# Mutating a minibinder against a Sphingomonas DUF4440 protein

The surface this binder covers is mostly a stretch of β-strands, with nonpolar side chains across it and polar or charged ones around them. It belongs to a DUF4440 domain-containing protein from an unclassified Sphingomonas, and the binder is a helical miniprotein of 85 residues. All structures and effects described here come from computation, and none has been measured in an experiment.

Target sequence: MKIEVGQREIIDVIERFWRAMDARDTVTASTLVASDLIVIDAFAPFHWAGANSFNRWVDSLWAFCDSNDISVGQTTLRAPSRLNIAGDHGYVVSPAIMASARGNELVSQQGMVITTLRRLDGAWRIATLVWAGR

Starting binder sequence: SREAREFAAAWAEVIHEGGLSPVHVRAIIAVLEAQLARTGRDTPESRETIERLRRAKRESRGRLVRLPAEDAQALAALIARVTLR

In silico complex, binder last:
Amino acid sequence: MKIEVGQREIIDVIERFWRAMDARDTVTASTLVASDLIVIDAFAPFHWAGANSFNRWVDSLWAFCDSNDISVGQTTLRAPSRLNIAGDHGYVVSPAIMASARGNELVSQQGMVITTLRRLDGAWRIATLVWAGR
Amino acid sequence: SREAREFAAAWAEVIHEGGLSPVHVRAIIAVLEAQLARTGRDTPESRETIERLRRAKRESRGRLVRLPAEDAQALAALIARVTLR
Repeated sequence: MKIEVGQREIIDVIERFWRAMDARDTVTASTLVASDLIVIDAFAPFHWAGANSFNRWVDSLWAFCDSNDISVGQTTLRAPSRLNIAGDHGYVVSPAIMASARGNELVSQQGMVITTLRRLDGAWRIATLVWAGR
Repeated sequence: SREAREFAAAWAEVIHEGGLSPVHVRAIIAVLEAQLARTGRDTPESRETIERLRRAKRESRGRLVRLPAEDAQALAALIARVTLR
């Protein structure tokens, strides 16, 4: 699949987002998401929407990591299995590996990251983020 | 076993294609060294594998750390042996 300029911009936003999240740089990550972000993830409460959803998801994520003794992890995204752009809307499905250190062991989980994006004021922002376990 | 091969393959992909942050590399090394010391399985081969990772971290100068496929497979195999046993 040949990646066009608009597709490259979207892939770049998603990669920059996960690089920031992996570095625990939530300030940078917050600049890459829409104010009305929706997140679905594999730990309670599984769904974050509405006011301050990004920060509430991040708080839950760090609490989940602390509860499971996860000290550091990172996200490896593979080439998108699906990438559609229609006007100011994007839809991307990316196979991913989440690799981390949990206590005295190294763990990994595979799944799909589903991302929707909107172009707002000339910039692409993540509007919906879903982790779908394999 | 199939689970062991899948685990090692995932880690090899992370190391070779994905790249590792310097912080993650430090954590990986710490876990490996602690586990090898605890189990008495520290060998010249395991030390060489860890040292290649240390060198790659130094050479990355703060960027993502990637190993060539052969080295990534060796490190992933070490990770699997330490973790799944």

In the starting model, the binder's first helix lies against target R78, I97, A99, L106 and V107. Its second helix runs from target V72 and Q74 to N104, E105 and L106, and the loop between the two helices hydrogen-bonds to Q74. The fourth helix also reaches target L106. Every mutation is in the binder, and each variant is made from, and compared with, the best design so far.

1. Does V23→T reduce the binder's affinity for the target? Prediction: Yes, it reduces it. Binder V23, in the second helix, rests against target V72. Threonine has nearly the same shape but replaces a methyl group with a hydroxyl, which a neighbouring valine cannot hydrogen-bond to. The variant has no reliably modelled binding mode, so a spoiled nonpolar contact is only a likely explanation. The starting design stays.

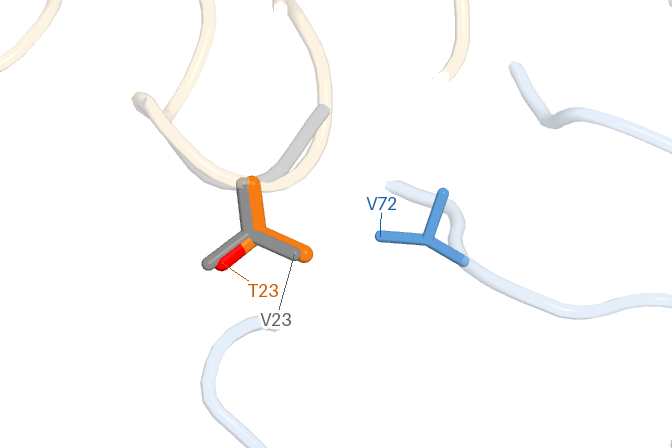
V23→T beside target V72, overlaid on the earlier design's pose, with the old side chain gray, the new one orange and target residues blue. Each close-up shows one of several predicted models, with close polar atoms joined by dashes; the discussion ignores those that don't recur across predictions.

2. How would you describe the impact of I28→L on binding? Prediction: Strongly negative, most likely. Binder I28, also in the second helix, presses against target L106. Leucine is just as large and nonpolar, but it branches one carbon farther from the backbone. The complex becomes too uncertain to read contacts from, which suggests that shape matters here as well as hydrophobicity. I28 is kept.

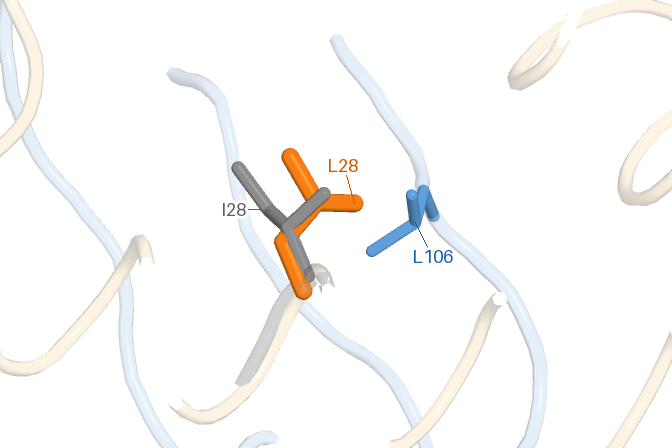
I28→L and target L106, with the variant superposed on the earlier design's pose.

3. Can the V14→A variant out-bind the best design so far? Prediction: No, it falls short. From the first helix, binder V14 lies on target I97 and A99. Alanine suits a helix well, but it lacks the methyl branches that probably fill the space over these nonpolar residues. No dependable placement on the target emerges, and the valine stays.

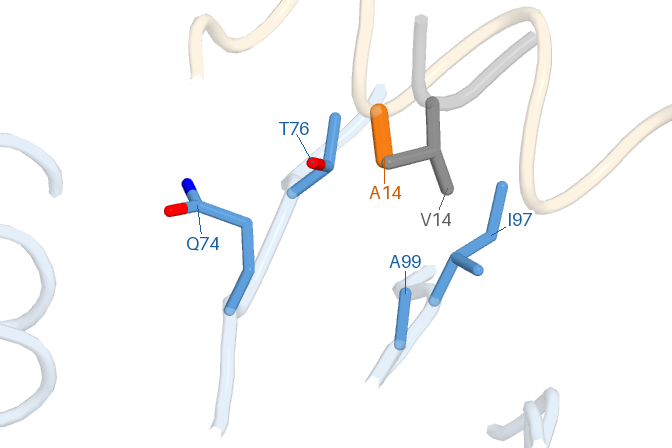
V14→A with target Q74, T76, I97 and A99.

4. Does V31→N weaken binding to the target? Prediction: Yes, by a wide margin. Binder V31, in the second helix, nestles against target N104, E105 and L106. Asparagine might seem a match for the polar members of that group, but it offers little to the leucine and is costly to remove from water. This reasoning is an inference, since the variant's position on the target is unresolved. The mutation is dropped.

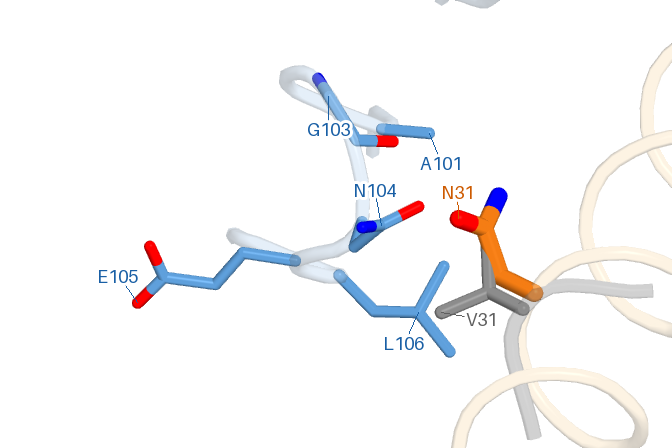
V31→N with target A101 and the stretch from G103 to L106.

5. What is the impact of G19→D on binding? Prediction: Negative, most likely. Binder G19 sits in the loop after the first helix and hydrogen-bonds through its backbone to target Q74. Aspartate has the same backbone groups, but it cannot easily take all the conformations open to glycine and may reshape the loop. There is no trustworthy model of the complex to confirm this. G19 remains.

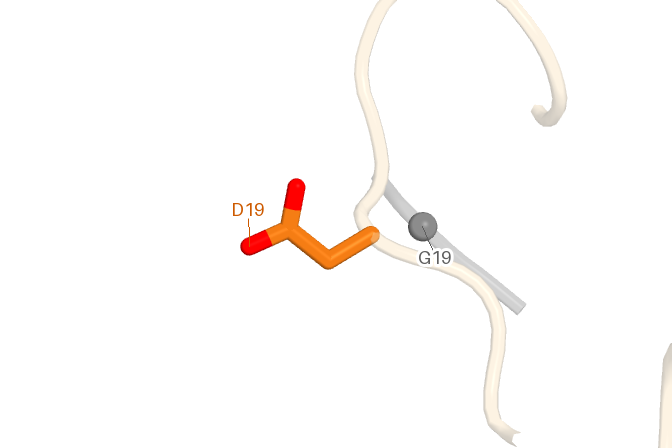
G19→D placed on the earlier design's pose, with no target residue near enough to be drawn.

6. Can the S21→L variant bind more tightly than the best design so far? Prediction: Yes, far more tightly. Binder S21, in the same loop, engages the target only through a backbone hydrogen bond to Q74. Leucine keeps that bond and lays its side chain against target Q74 and against D22 and A23, which belong to a helix. Even polar residues have carbon atoms to pack against, and covering them probably accounts for the gain. S21→L is carried forward.

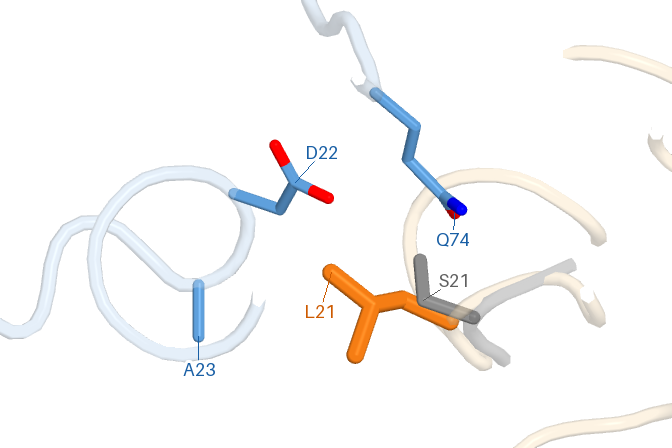
S21→L with target D22, A23 and Q74.

7. Does V31→S lower the binder's affinity? Prediction: Yes, it lowers it greatly. Serine hydrogen-bonds to the backbone of target N104 and still touches L106, but it loses the valine's packing against N104 and E105. Elsewhere, binder L64 parts from target R19. Taken with the asparagine variant, this suggests that a polar group at binder position 31 is a poor trade for a snug nonpolar fit, even when it finds a partner. V31 stays.

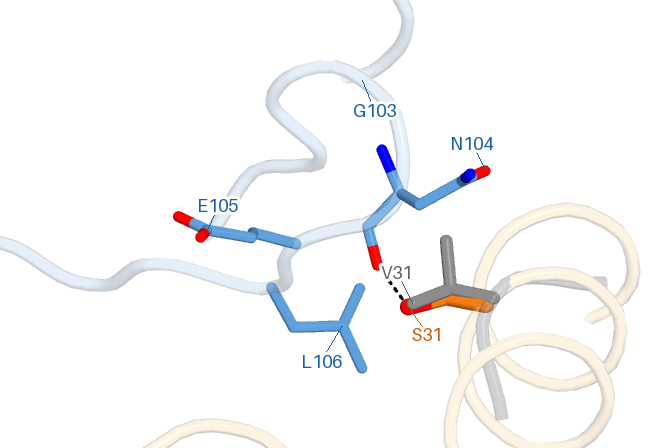
V31→S with target G103, N104, E105 and L106.

8. How would you describe the effect of L20→Y/R38→Y on binding? Prediction: Very negative, most likely. Binder L20, in the loop, only grazes target Q74, and binder R38, in the second helix, only brushes target N104. Such slight contacts do not explain the loss, and the variant cannot be placed with any certainty. Either bulky ring could be responsible, or both. Neither is adopted.

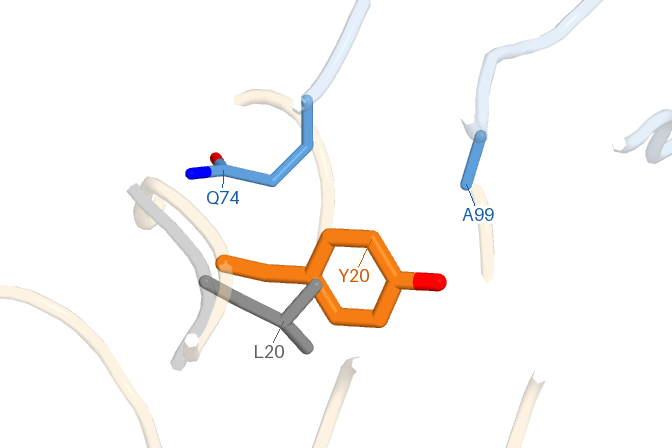
L20→Y, one mutation of the pair, with target Q74 and A99.

9. Can the W11→Y/L20→K variant out-bind the best design so far? Prediction: No, it falls far short. Binder W11 spreads from the first helix across target A99, L106, V107 and S108. Tyrosine is aromatic too but has a smaller ring, while lysine puts a charge in place of the loop leucine near target Q74. The model settles on no convincing complex, and the two effects cannot be separated. Both mutations are discarded.

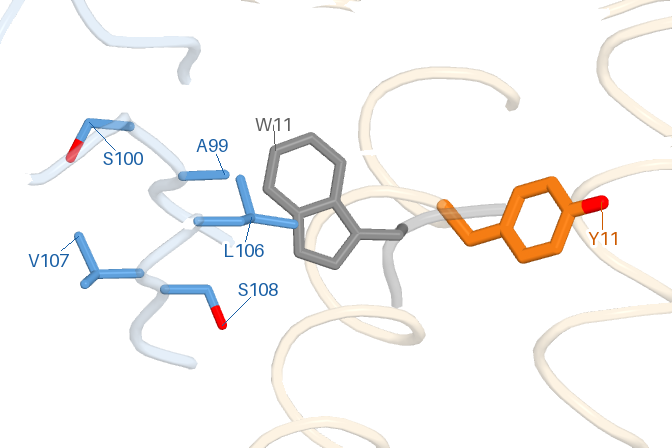
W11→Y with target A99, S100, L106, V107 and S108.

10. Does L20→Q reduce affinity for the target? Prediction: Yes, sharply. Position 20 changes alone here, so it is enough by itself to cause a large loss and leave the binding mode uncertain. The leucine's glancing contact with target Q74 does not account for that. It may instead anchor the loop to the rest of the binder, a job that glutamine, tyrosine and lysine could all do less well. L20 is retained.

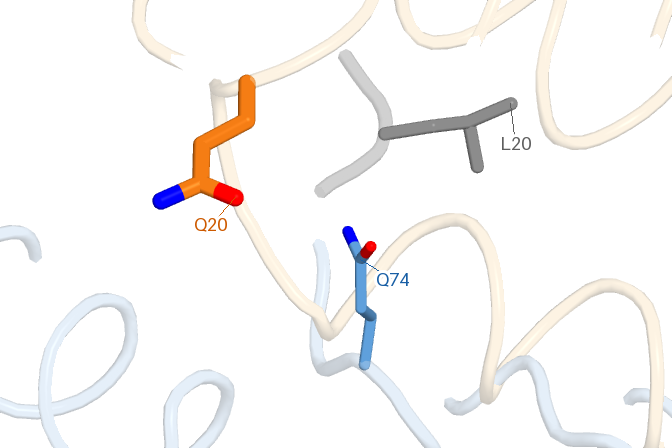
L20→Q near target Q74, overlaid on the earlier design's pose.

11. How does V14→S/L21→H affect binding? Prediction: Very unfavorably, in all likelihood. Binder V14 covers target I97 and A99, and binder L21 lies against target D22, A23 and Q74. Both become more polar, so two areas of packing may suffer at once, though no reliable structure shows it. The serine result agrees with the earlier loss from shrinking V14, but the histidine's share is unknown. The best design so far is unchanged.

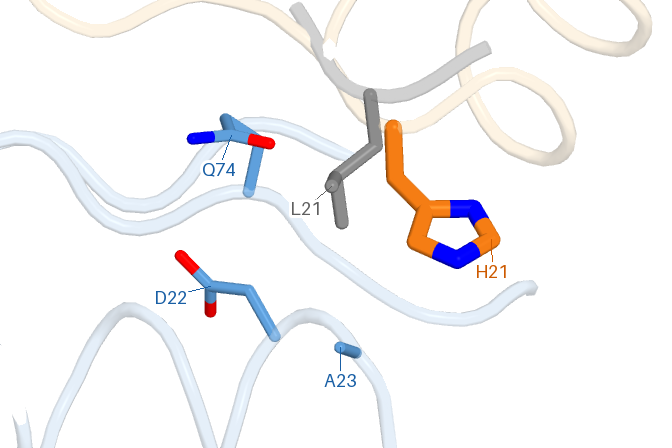
L21→H with target D22, A23 and Q74.

12. Can the E13→K variant bind better than the best design so far? Prediction: No, it binds less well. Binder E13, in the first helix, forms a salt bridge with target R78 and packs against both R78 and I97. Lysine preserves the packing but brings a positive charge close to the arginine. Binder E17 picks up a salt bridge to target R78, and binder A10 gains contact with target Q110, yet these apparently fail to offset the charge reversal. E13 stays.

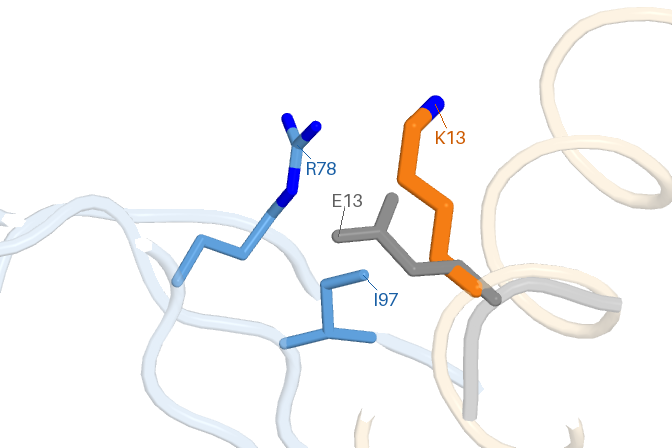
E13→K with target R78 and I97.

13. Does L20→E/I79→F reduce the binder's affinity? Prediction: Yes, severely. Binder L20 has only its light touch on target Q74, while binder I79 reaches from the fourth helix to target L106. Glutamate makes the loop position polar, as glutamine did, and could explain the loss alone. Phenylalanine might crowd target L106, but with no dependable model and no separate test its effect remains open. Neither mutation is kept.

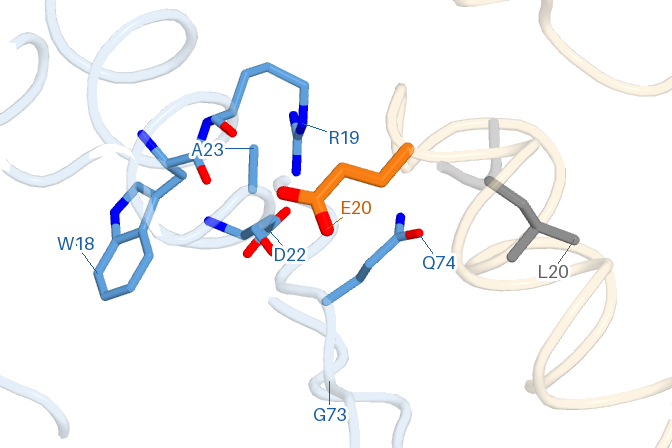
L20→E on the earlier design's pose, with target residues including R19, D22, A23 and Q74.

14. How would you describe the impact of A34→R/T83→H on binding? Prediction: Positive, most likely. Binder A34, in the second helix, has no lasting contact with the target, and binder T83, in the fourth, scarcely reaches target L106. The arginine hydrogen-bonds to target N104, and the histidine to the backbone of target L106. These longer polar side chains seem to add bonds at the rim without giving up useful packing. They are tested only together, so the credit belongs to the pair, and both join L21 in the best design so far.

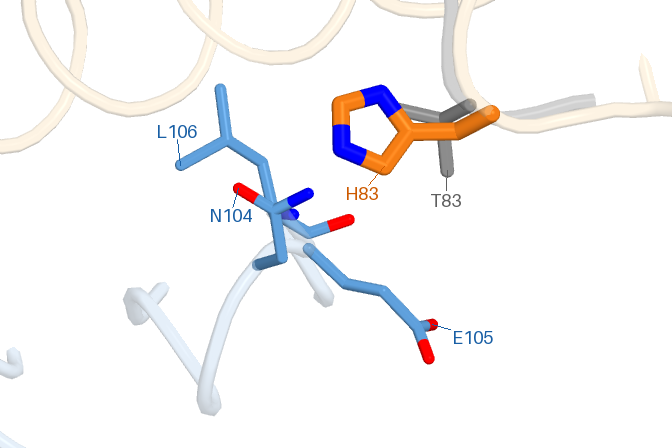
T83→H with target N104, E105 and L106.

15. Can the L21→N variant out-bind the best design so far? Prediction: No, it falls well behind. In the current design, binder L21 leans on target D22 and A23. Asparagine is similar in size but loses that packing and makes just a backbone hydrogen bond to target Q74, much as the original serine did. The advantage of leucine therefore seems to lie in its nonpolar side chain, and L21 is kept.

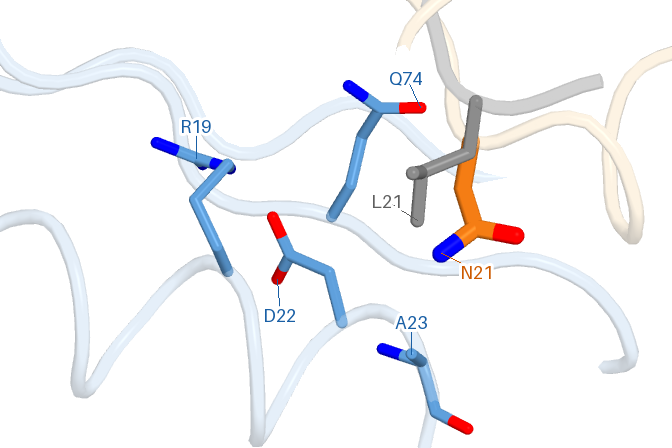
L21→N with target R19, D22, A23 and Q74.

16. Does W11→I weaken binding? Prediction: Yes, very much. Isoleucine is hydrophobic, but it is compact and probably cannot span target A99, L106, V107 and S108 as the flat indole of binder W11 does. The modelled complex is too doubtful to show what remains. Unlike the tyrosine variant, this one isolates position 11 and points to a need for the broad ring. W11 stays.

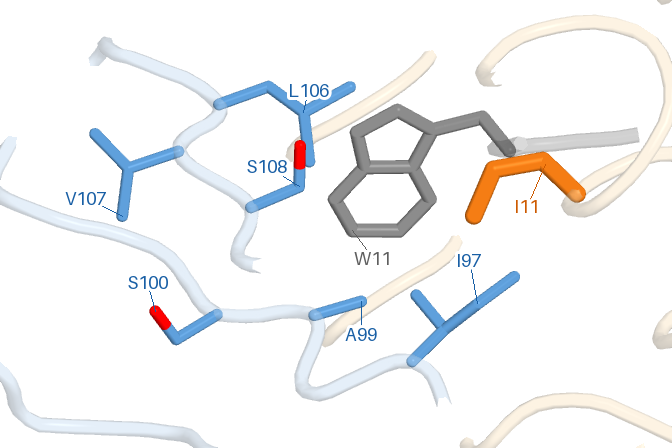
W11→I with target I97, A99, S100, L106, V107 and S108.

17. What impact does H24→F have on binding? Prediction: A positive one, most likely. Binder H24, in the second helix, packs against target V72 and Q74 and hydrogen-bonds to Q74. Phenylalanine gives up the bond, keeps the packing and extends it to target A99, S100 and A101. Nearby, binder L21 shifts from target A23 toward Q74, while binder A27 and L64 lose touch with target V72 and R19, respectively. The wider cover of a largely nonpolar patch appears to outweigh these losses, and H24→F is carried forward.

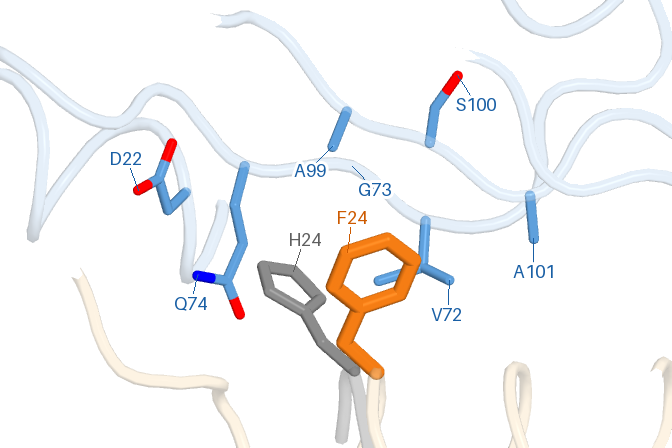
H24→F with target residues including V72, Q74, A99, S100 and A101.

18. Can the V14→A/I28→L variant out-bind the best design so far? Prediction: No, it falls far short. Binder A14 touches target T76 in place of I97 and A99, while binder L28 still meets target L106. Binder W11 loses target L106, V107 and S108 and gains I97, and binder F7 and A10 pick up target S108 and R78, respectively. The first helix seems to have slipped out of its former fit. Each mutation hurt the starting design on its own, so both may contribute, and neither is kept.

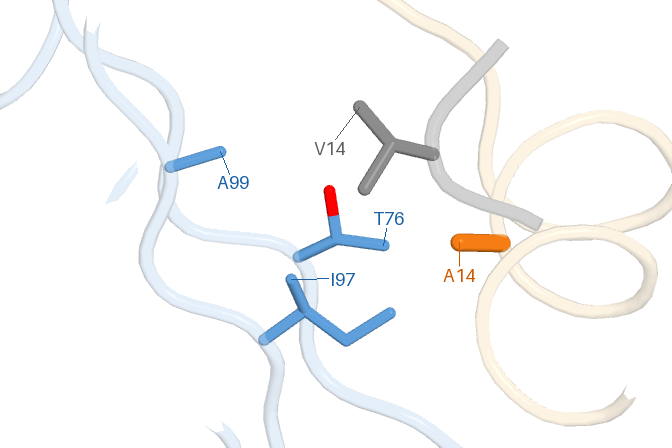
V14→A with target T76, I97 and A99.

The best design overall carries S21→L/H24→F/A34→R/T83→H. It is predicted to bind far better than the starting design, and its interface is modelled with confidence.

Final binder sequence: SREAREFAAAWAEVIHEGGLLPVFVRAIIAVLERQLARTGRDTPESRETIERLRRAKRESRGRLVRLPAEDAQALAALIARVHLR

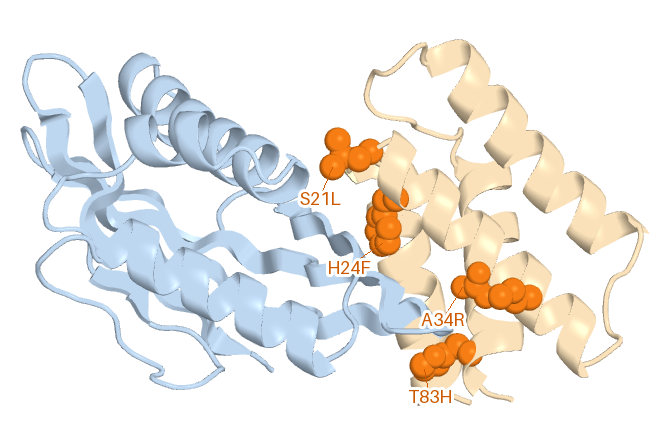
The whole final complex, with the target pale blue, the binder pale orange and the side chains that differ from the start as orange spheres.

For this target, the predictions favor close nonpolar cover of the strands. On the binder, that means a broad tryptophan at position 11 over target A99 and L106 to S108, valine at 14 on target I97 and A99, and phenylalanine at 24 between target V72 and A101. It also means branched nonpolar residues in the second helix, with valine at 23 and with isoleucine at 28 and valine at 31 against target L106, which binder L32 and I79 also touch. In the binder's loop, they favor glycine at 19, leucine at 20 and leucine at 21, with backbone hydrogen bonds from 19 and 21 to target Q74.

Polar groups are favored at the rim: binder E13 opposite target R78, and the binder pair R34 and H83 bonding to target N104 and the L106 backbone, alongside binder Q35. The predictions argue against smaller side chains at binder positions 11 and 14, polar ones at 20, 21, 23 and 31, aspartate at 19, a positive charge facing target R78, and even the change from isoleucine to leucine at 28.